# Designing a minibinder for a Vibrio antitoxin domain

An arginine juts from one of the target's helices, a charged landmark beside a stretch of oily side chains. The target is the antitoxin Xre/MbcA/ParS-like toxin-binding domain-containing protein of Vibrio breoganii, and the binder is a helical miniprotein of 93 residues. Every structure and binding outcome here is computed, not measured.

Target sequence: MRSIGDITPVQAQVSLKVSLNIFEKWQLTDTEKLNLLGLDSVSDLGLMVAGLVMVREDVLTRVSYVLQVHRHLRSLFSEDASVYGWVKKPNDHPLFRGRTAVEYIGVGGVDRLARVVSVLRSYVDAQPAVTFVG

Starting binder: SIKAELENLVEAAANSPNPAKIRFLLLVLEVYIDEFLKNEADRKEHRKVFAEYTGDLKEFRKRLLEALDKIDPKDMDPDDLKAVKDAKKKAAQ

Predicted structure:
């Protein structure tokens, strides 16, 4: 994701909270949450959530990618179980090679998260155009 | 629906002075609306989110509130209506 400009502390705090709610639905461990956000400790995360420490721009970039993953999953699946379960499901796509998306991302840089977004976007783009006749 | 109006705002954001910021903010709102307004579990936090989140963007706030006005008030619960009214009050300042 490119620079998002001058995000206010409130806007950053809300975006972080929304992504954390998504993480709860994905049933991520604390370690997995920290890895996806590029954070070192639950304490640092807690201070950002409380508005006591500024959310860094690199964290907001990862938040944007997380929310894009969720948006694409909502486009691809109608069932909540499929939407929320996808990131923990072993996946045979050449990028994942049997790993889950969360395992593939691991402690890797933001680039791996961006690649997961790209895989999902390619699935969304491959869907037939929707024209409903009632 | 609110989602359809947010999509229209995304297209308009491409022509704004800070399109990356607006696109990010709209993405956050889309996910928030889709995941949390359907459940209506925390109406107080919901109202706070709208009021605080849009506070510094007068033009964006105006357009968001116009988009929210297209929803029939009878289809919104009372707490959502208050949040919209509070956001409109701040937008008018």
């Amino acid at each position: 994701m490119r620079s998002i400009g001058d995000i206010t502390p409130v806007q950053a705090q809300v975006s972080l909270k929304v992504s954390l709610n998504i993480f709860e639905k994905w049933q991520l461990t604390d370690t997995e949450k920290l890895n996806l956000l590029g954070l070192d400790s639950v304490s640092d995360l807690g201070l950002m959530v409380a508005g006591l420490v500024m959310v860094r721009e690199d964290v907001l970039t990862r938040v944007s990618y997380v929310l894009q993953v969720h948006r694409h999953l909502r486009s691809l699946f109608s069932e909540d179980a499929s939407v929320y379960g996808w990131v923990k499901k072993p996946n045979d796509h050449p990028l994942f090679r049997g790993r889950t998306a969360v395992e593939y991302i691991g402690v890797g840089g933001v680039d791996r998260l961006a690649r997961v977004v790209s895989v999902l976007r390619s699935y969304v783009d491959a869907q037939p155009a929707v024209t409903f006749v009632g | 629906s609110i989602k359809a109006e947010l999509e229209n705002l995304v297209e308009a954001a491409a022509n704004s002075p800070n399109p990356a910021k607006i696109r990010f903010l709209l993405l956050v709102l889309e996910v928030y609306i889709d995941e949390f307004l359907k459940n209506e579990a925390d109406r107080k936090e919901h109202r706070k989110v709208f009021a605080e989140y849009t506070g510094d963007l007068k033009e964006f706030r105006k357009r968001l509130l116009e988009a929210l006005d297209k929803i029939d008030p009878k289809d919104m619960d009372p707490d959502d209506l208050k949040a919209v009214k509070d956001a409109k009050k701040k937008a008018a300042q």

Each mutant is built on, and compared with, the best design so far, called the working design. Substituted residues are always the binder's, and the residues they touch are the target's.

## Phenylalanine in place of Leu25, alanine in place of Val31, glutamate in place of Lys38

All three sit on helix 2, the binder's main contact helix. Leu25 touches Ile7 and Gln11, Val31 meets Val18, Ile22, Leu67 and His70, and Lys38 lies near the like-charged Arg74. Should these substitutions be avoided?

Prediction: No, they boost binding, and this becomes the working design.

Phe25 keeps the same partners, while Ala31 only grazes its neighbors. Glu38 removes one repulsion but approaches the target's Asp80, so the source of the gain is unclear.

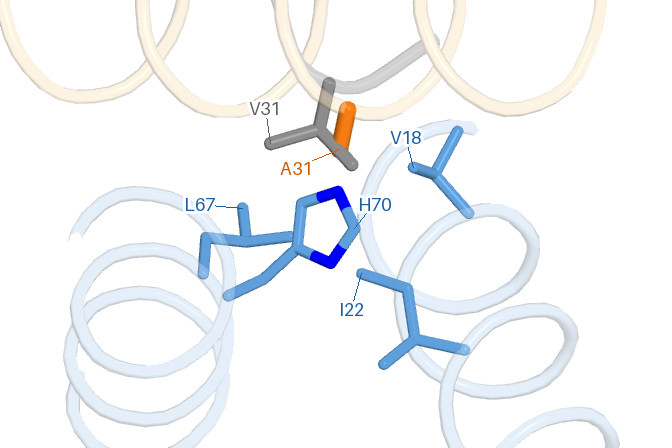
Alanine in place of Val31 near Val18, Ile22, Leu67 and His70, with the old side chain gray, the new one orange and target residues blue. Each close-up shows one of several predicted models, with close polar atoms joined by dashes; the description keeps to bonds found in a majority of the models.

## Glutamate in place of Lys21, tyrosine in place of Phe24, tyrosine in place of Glu38

Lys21 hydrogen-bonds to the backbone of Asp6, Phe24 nestles among Ile4, Ile7, Ser15, Val63 and Ser64, and Glu38 neighbors Asp80. Are these gain-of-affinity substitutions?

Prediction: No, they reduce affinity sharply.

No reliable bound arrangement emerges. Plausibly, glutamate is unwelcome beside Asp6, or tyrosine's hydroxyl suits Phe24's largely oily pocket poorly.

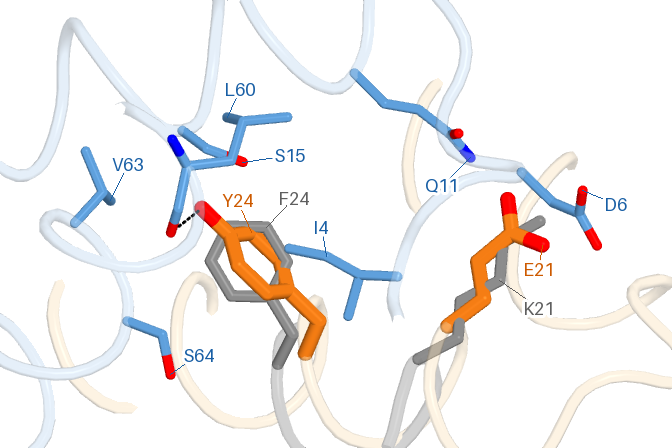
Tyrosine in place of Phe24 and glutamate in place of Lys21, with the target's Ile4, Asp6, Val63 and Ser64.

## Asparagine in place of Leu27, tyrosine in place of Glu30

Leu27 rests against Leu67, Gln68 and Arg71, and Glu30 forms a salt bridge with Arg71. Does binding survive this pair intact?

Prediction: No, it weakens.

Asn27 reaches only Leu67, and Tyr30 leans on Arg71 without offering a charge. Either loss could matter.

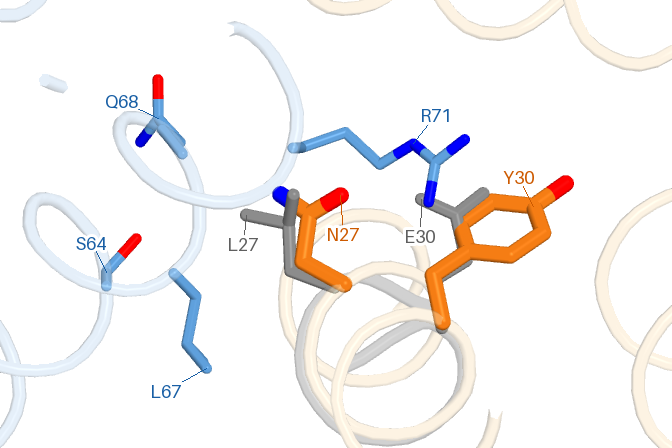
Asparagine in place of Leu27 and tyrosine in place of Glu30, near the target's Leu67, Gln68 and Arg71.

## Lysine in place of Ala41, arginine in place of Lys90

Ala41 has no steady partner, and Lys90, on helix 4, brushes Arg74. Should these substitutions be avoided?

Prediction: No, they boost binding, and both are carried forward.

Lys41 just reaches Asp80. Arg90 lies against Arg71, which may help because flat guanidinium groups can stack despite their like charges. The binder's Asp34 takes over Glu30's salt bridge to Arg71.

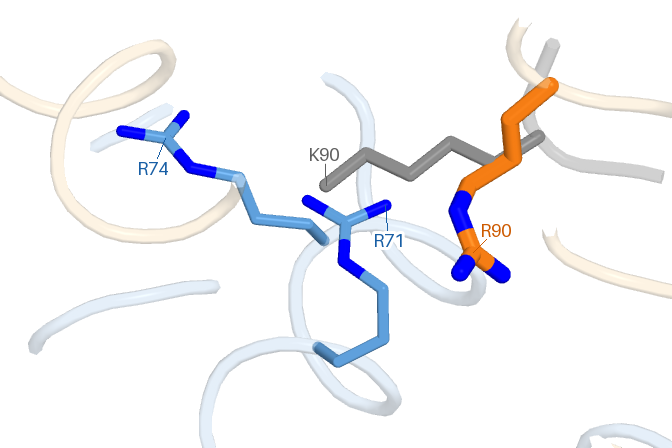
Arginine in place of Lys90, near the target's Arg71 and Arg74.

## Glycine in place of Glu35, isoleucine in place of Asp86

In this model Glu35 rests against Lys25, while Asp86 has no steady contact. Is this a gain-of-affinity pair?

Prediction: No, affinity is essentially unchanged, so the working design stays.

Gly35 makes little contact, but Ile86 reaches Arg71, perhaps offsetting the loss.

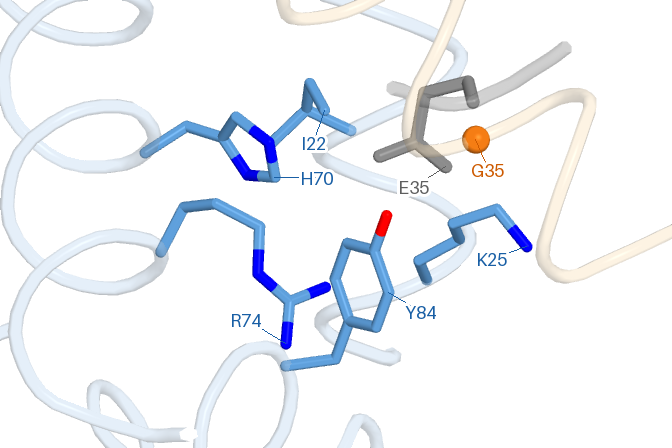
Glycine in place of Glu35, near the target's Lys25, His70, Arg74 and Tyr84.

## Leucine in place of Pro17, aspartate in place of Arg23, methionine in place of Leu27

Pro17 sits in a loop without steady contacts, Arg23 grazes Gln68, and Leu27 covers Leu67, Gln68 and Arg71. Does binding survive this trio intact?

Prediction: No, it weakens greatly.

Met27 keeps leucine's partners, and Asp23 pairs with Arg71, but the binder's Asp34 loses its bonds to His70 and Arg71. Removing proline may also loosen the loop.

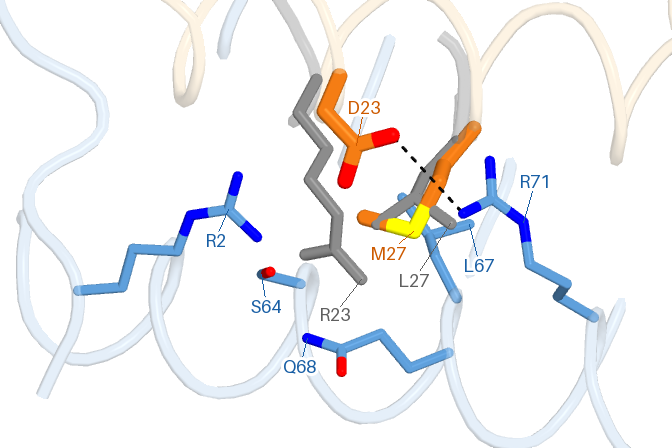
Methionine in place of Leu27 and aspartate in place of Arg23, near the target's Leu67, Gln68 and Arg71.

## Methionine in place of Leu9, leucine in place of Asn18, glutamate in place of Pro19

Leu9, on helix 1, touches Gln11. Asn18, in the loop, hydrogen-bonds to the backbone of Ser3 and Ile4, while Pro19 has no steady partner. Should these substitutions be avoided?

Prediction: Yes, binding drops steeply.

The complex cannot be modelled with confidence. Leucine cannot make asparagine's side-chain hydrogen bonds, and losing proline could unsettle the start of helix 2.

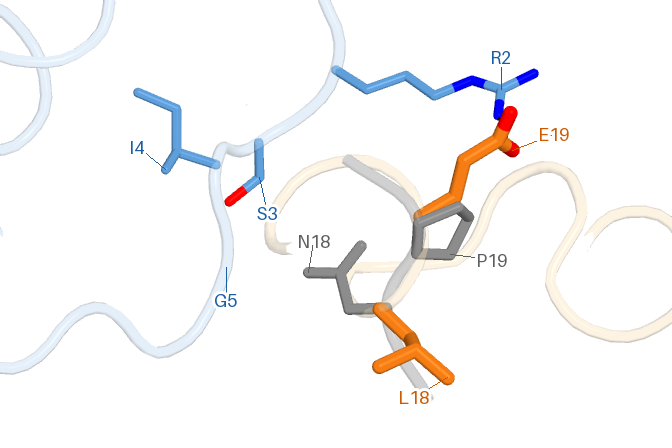
Leucine in place of Asn18 and glutamate in place of Pro19, beside the target's Arg2 through Gly5.

## Alanine in place of Leu9, arginine in place of Lys85

Leu9 lies against Gln11, and Lys85 makes no steady contact. Is this a gain-of-affinity pair?

Prediction: Yes, affinity improves, and both join the working design.

Ala9's backbone hydrogen-bonds to Gln11, while Arg85 stays clear of the target. The smaller side chain may let helix 1 settle closer, since the binder's Glu5 now pairs with Lys17 and its Leu6 meets Val14.

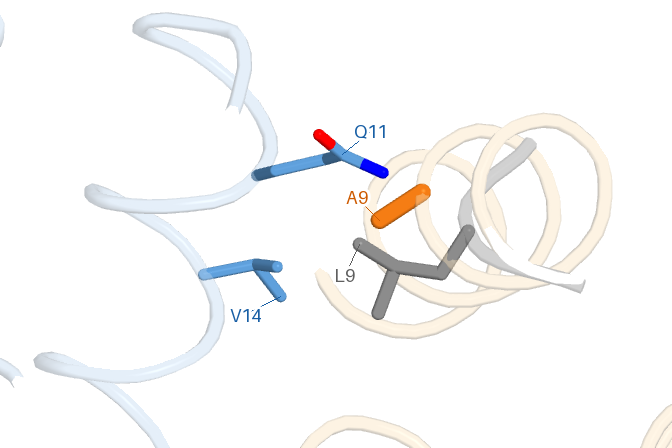
Alanine in place of Leu9, near the target's Gln11 and Val14.

## Aspartate in place of Arg23, methionine in place of Leu27

Arg23 still skims Gln68, and Leu27 covers Leu67, Gln68 and Arg71. With Pro17 retained, does binding survive this pair intact?

Prediction: No, it weakens.

Again Asp23 bridges to Arg71 while the binder's Asp34 lets go. The new bridge seems to be a trade rather than an addition.

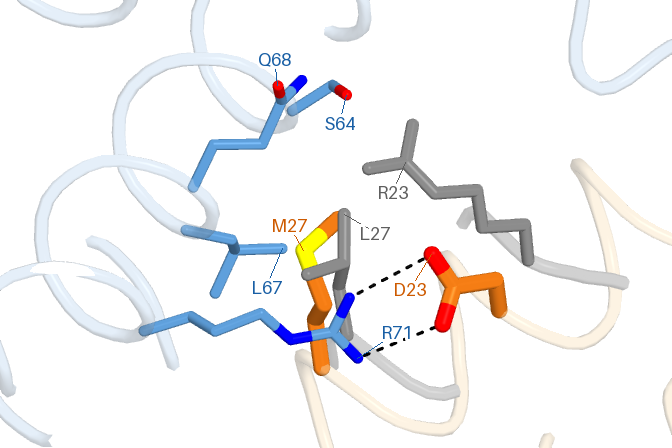
Methionine in place of Leu27 and aspartate in place of Arg23, with the target's Ser64, Leu67, Gln68 and Arg71.

## Methionine in place of Leu27, isoleucine in place of Ala83

Leu27 has the same partners, and Ala83 has no steady ones. Should these substitutions be avoided?

Prediction: Yes, binding drops.

Met27 misses Arg71, Ile83 adds no contact, and the binder's Glu35 loses His70 and Arg74. Flexible methionine may fit less snugly than leucine, though it is never tested alone.

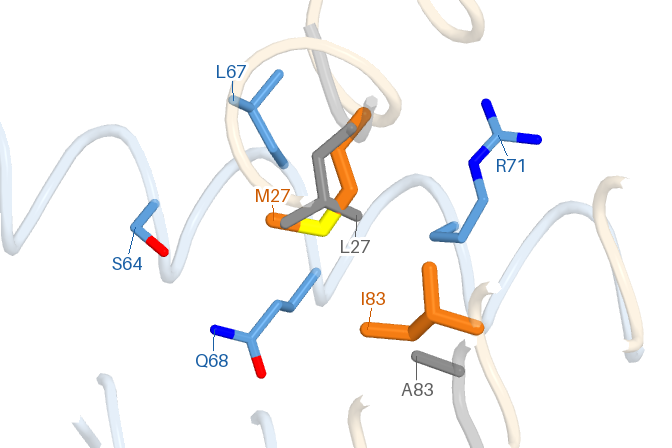
Methionine in place of Leu27 and isoleucine in place of Ala83, with the target's Leu67, Gln68 and Arg71.

## Leucine in place of Ala20, arginine in place of Glu35

Ala20 touches Arg2 and Ile4. Glu35 now forms salt bridges with Lys25 and Arg74 and hydrogen bonds with His70 and Tyr84. Is this a gain-of-affinity pair?

Prediction: No, it reduces affinity.

Leu20 trades Ile4 for Ser3, and Arg35 touches only Lys25. Given the neutral mutant containing Gly35, adding positive charge here may cost more than removing the acid.

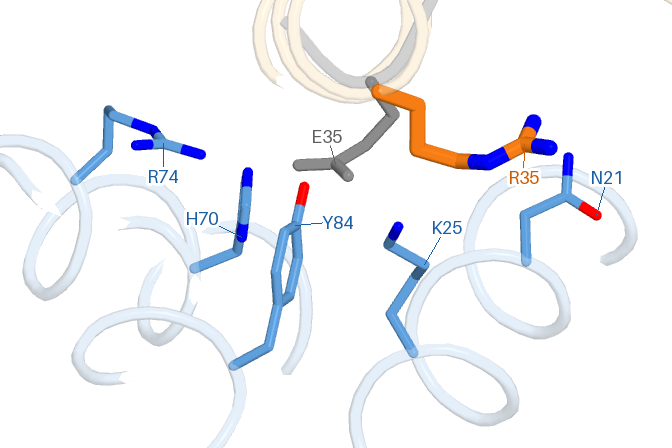
Arginine in place of Glu35, among the target's Lys25, His70, Arg74 and Tyr84.

## Leucine in place of Phe25, glutamate in place of Asp79

Phe25 touches Ile7 and Gln11, and Asp79, on helix 4, pairs with Arg121. Does binding survive these substitutions intact?

Prediction: Yes, about intact, though neither is kept.

Leu25 retains only Gln11, and Glu79 hardly reaches Arg121. New contacts from helix 1 to the target's Lys17 may compensate.

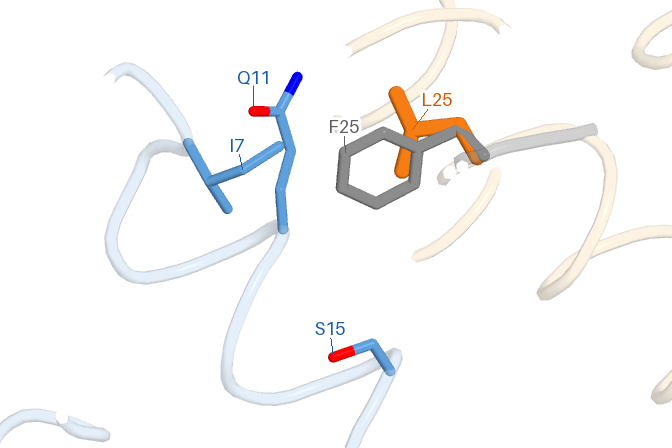
Leucine in place of Phe25, near the target's Ile7, Gln11 and Ser15.

## Methionine in place of Ile2, phenylalanine in place of Arg90

Ile2 skims Val14, Lys17 and Asn21, and Arg90 lies against Arg71. Should this pair be avoided?

Prediction: Yes, binding drops sharply.

Met2 reaches Lys17, but Phe90 scarcely meets Arg71, and the binder's Asp34 switches its bridge to Arg74. Disturbing the arrangement around Arg71 may be the cost.

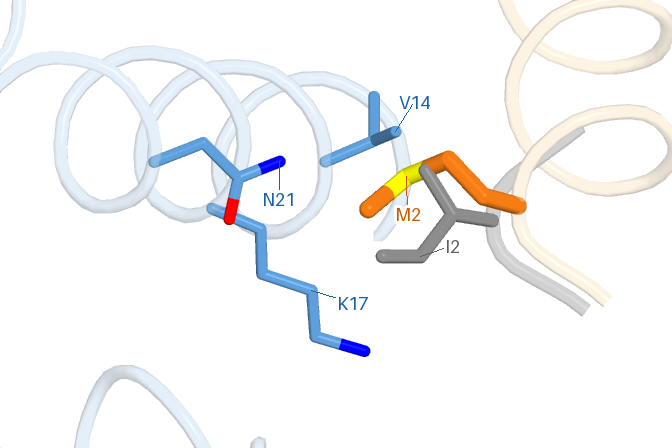
Methionine in place of Ile2, near the target's Val14, Lys17 and Asn21.

## Serine in place of Asp34, isoleucine in place of Asp77

Asp34 touches His70 and bridges to Arg71, while Asp77, in a loop, grazes Arg2. Are these gain-of-affinity substitutions?

Prediction: No, they reduce affinity.

Ser34 hydrogen-bonds to Arg74, and Ile77 has no steady partner. A neutral hydroxyl is probably a poor replacement for an acid beside these arginines.

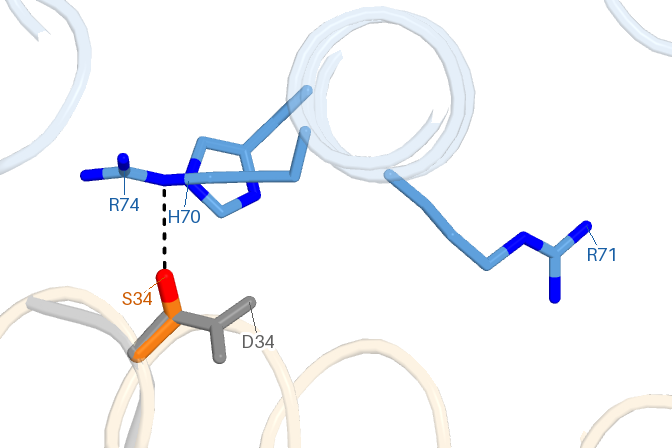
Serine in place of Asp34, near the target's His70, Arg71 and Arg74.

## Leucine in place of Val28, tryptophan in place of Asp79

Val28 fits among Ser15, Val18 and Leu67, and Asp79 pairs with Arg121. Does binding survive this pair intact?

Prediction: No, it weakens greatly.

Leu28 keeps the same neighbors, and Trp79 exchanges the salt bridge for contact with His72 and Arg121. Helix 1 loses contacts with the target's Gln11 and Lys17, suggesting that extra bulk shifts the binder.

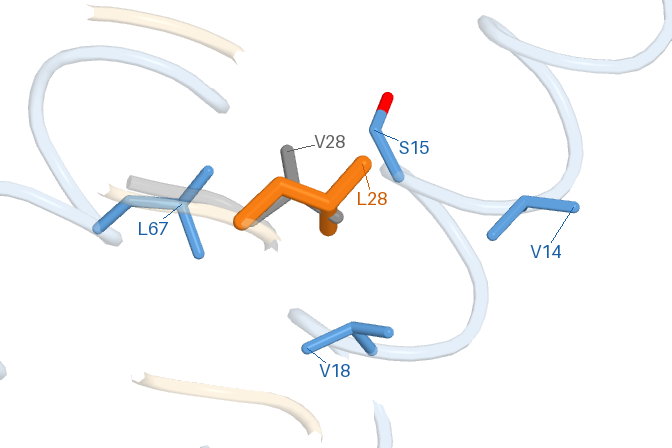
Leucine in place of Val28, among the target's Val14, Ser15, Val18 and Leu67.

## Isoleucine in place of Phe25, asparagine in place of Asp75

Phe25 touches Ile7 and Gln11, and the backbone of Asp75, in a loop, hydrogen-bonds to Arg2. Should these substitutions be avoided?

Prediction: No, they boost binding, and both enter the working design.

Ile25 keeps only Gln11, and Asn75 just brushes Arg2. The benefit may be indirect: the binder's Phe24 gains Ile7, its Ile2 gains Val14 and its Asn8 gains Val10.

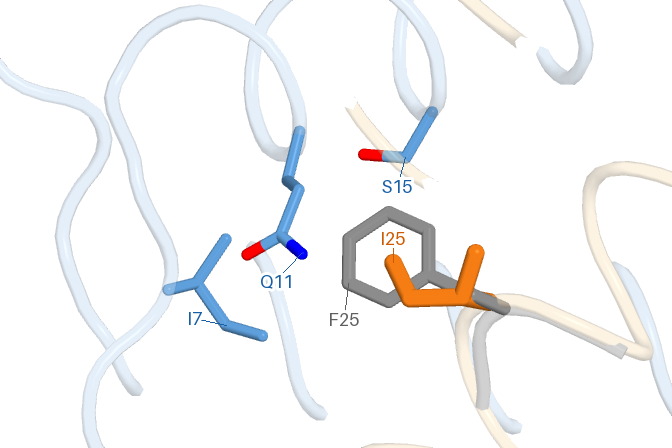
Isoleucine in place of Phe25, near the target's Ile7, Gln11 and Ser15.

## Phenylalanine in place of Ile25, glutamine in place of Tyr32

Ile25 touches Gln11, and Tyr32 rests on Val18. Is this a gain-of-affinity pair?

Prediction: No, it reduces affinity.

Phe25 regains Ile7, but helix 1 loses its new contacts with the target's Val10 and Val14. Gln32 still meets Val18, though its polar amide probably covers it less well.

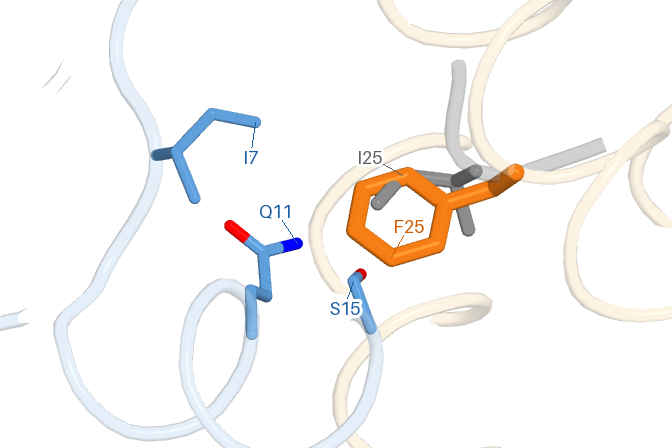
Phenylalanine in place of Ile25, near the target's Ile7, Gln11 and Ser15.

## The overall best design

The mutant that introduces Ile25 and Asn75 comes out best, with a confidently modelled interface and far stronger predicted binding than the starting binder. It also carries Ala9, Ala31, Glu38, Lys41, Arg85 and Arg90.

Final binder: SIKAELENAVEAAANSPNPAKIRFILLVLEAYIDEFLENEKDRKEHRKVFAEYTGDLKEFRKRLLEALDKIDPKNMDPDDLKAVRDAKKRAAQ

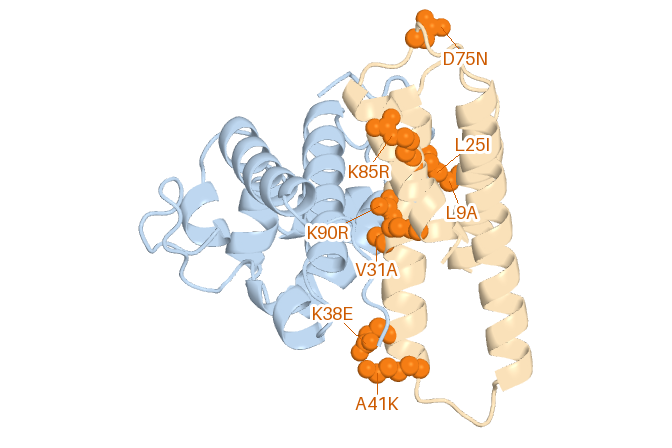
The final complex, with the target pale blue, the binder pale orange and side chains that differ from the start as orange spheres.

## What this target wants

Because substitutions come in groups, preferences at single positions are inferences. The predictions favor a hydrophobic face on the binder's helix 2: Phe24 in the pocket between the target's Ile4, Ile7 and Val63, Leu27 and compact Val28 against Leu67, Tyr32 over Val18, and Ile25 beside Gln11. Small Ala9 appears to let helix 1 join in.

Around that core, the models favor the binder's Asn18 and Lys21 for hydrogen bonds to the target's N-terminal backbone. They place the acids Asp34, Glu35 and Asp79 against the target's Arg71, Lys25 and Arg74, and Arg121, respectively, although Glu35 seems dispensable when Ile86 is present. The binder's Arg90 lies alongside Arg71, and its Lys41 pairs with the target's Asp80.

The predictions argue against mutants that put positive charge at binder position 35, an acid at 21 or 23, methionine or asparagine at 27, phenylalanine at 90, or extra bulk at 28 and 79. They also favor leaving the binder's Pro17, Asn18 and Pro19 in place.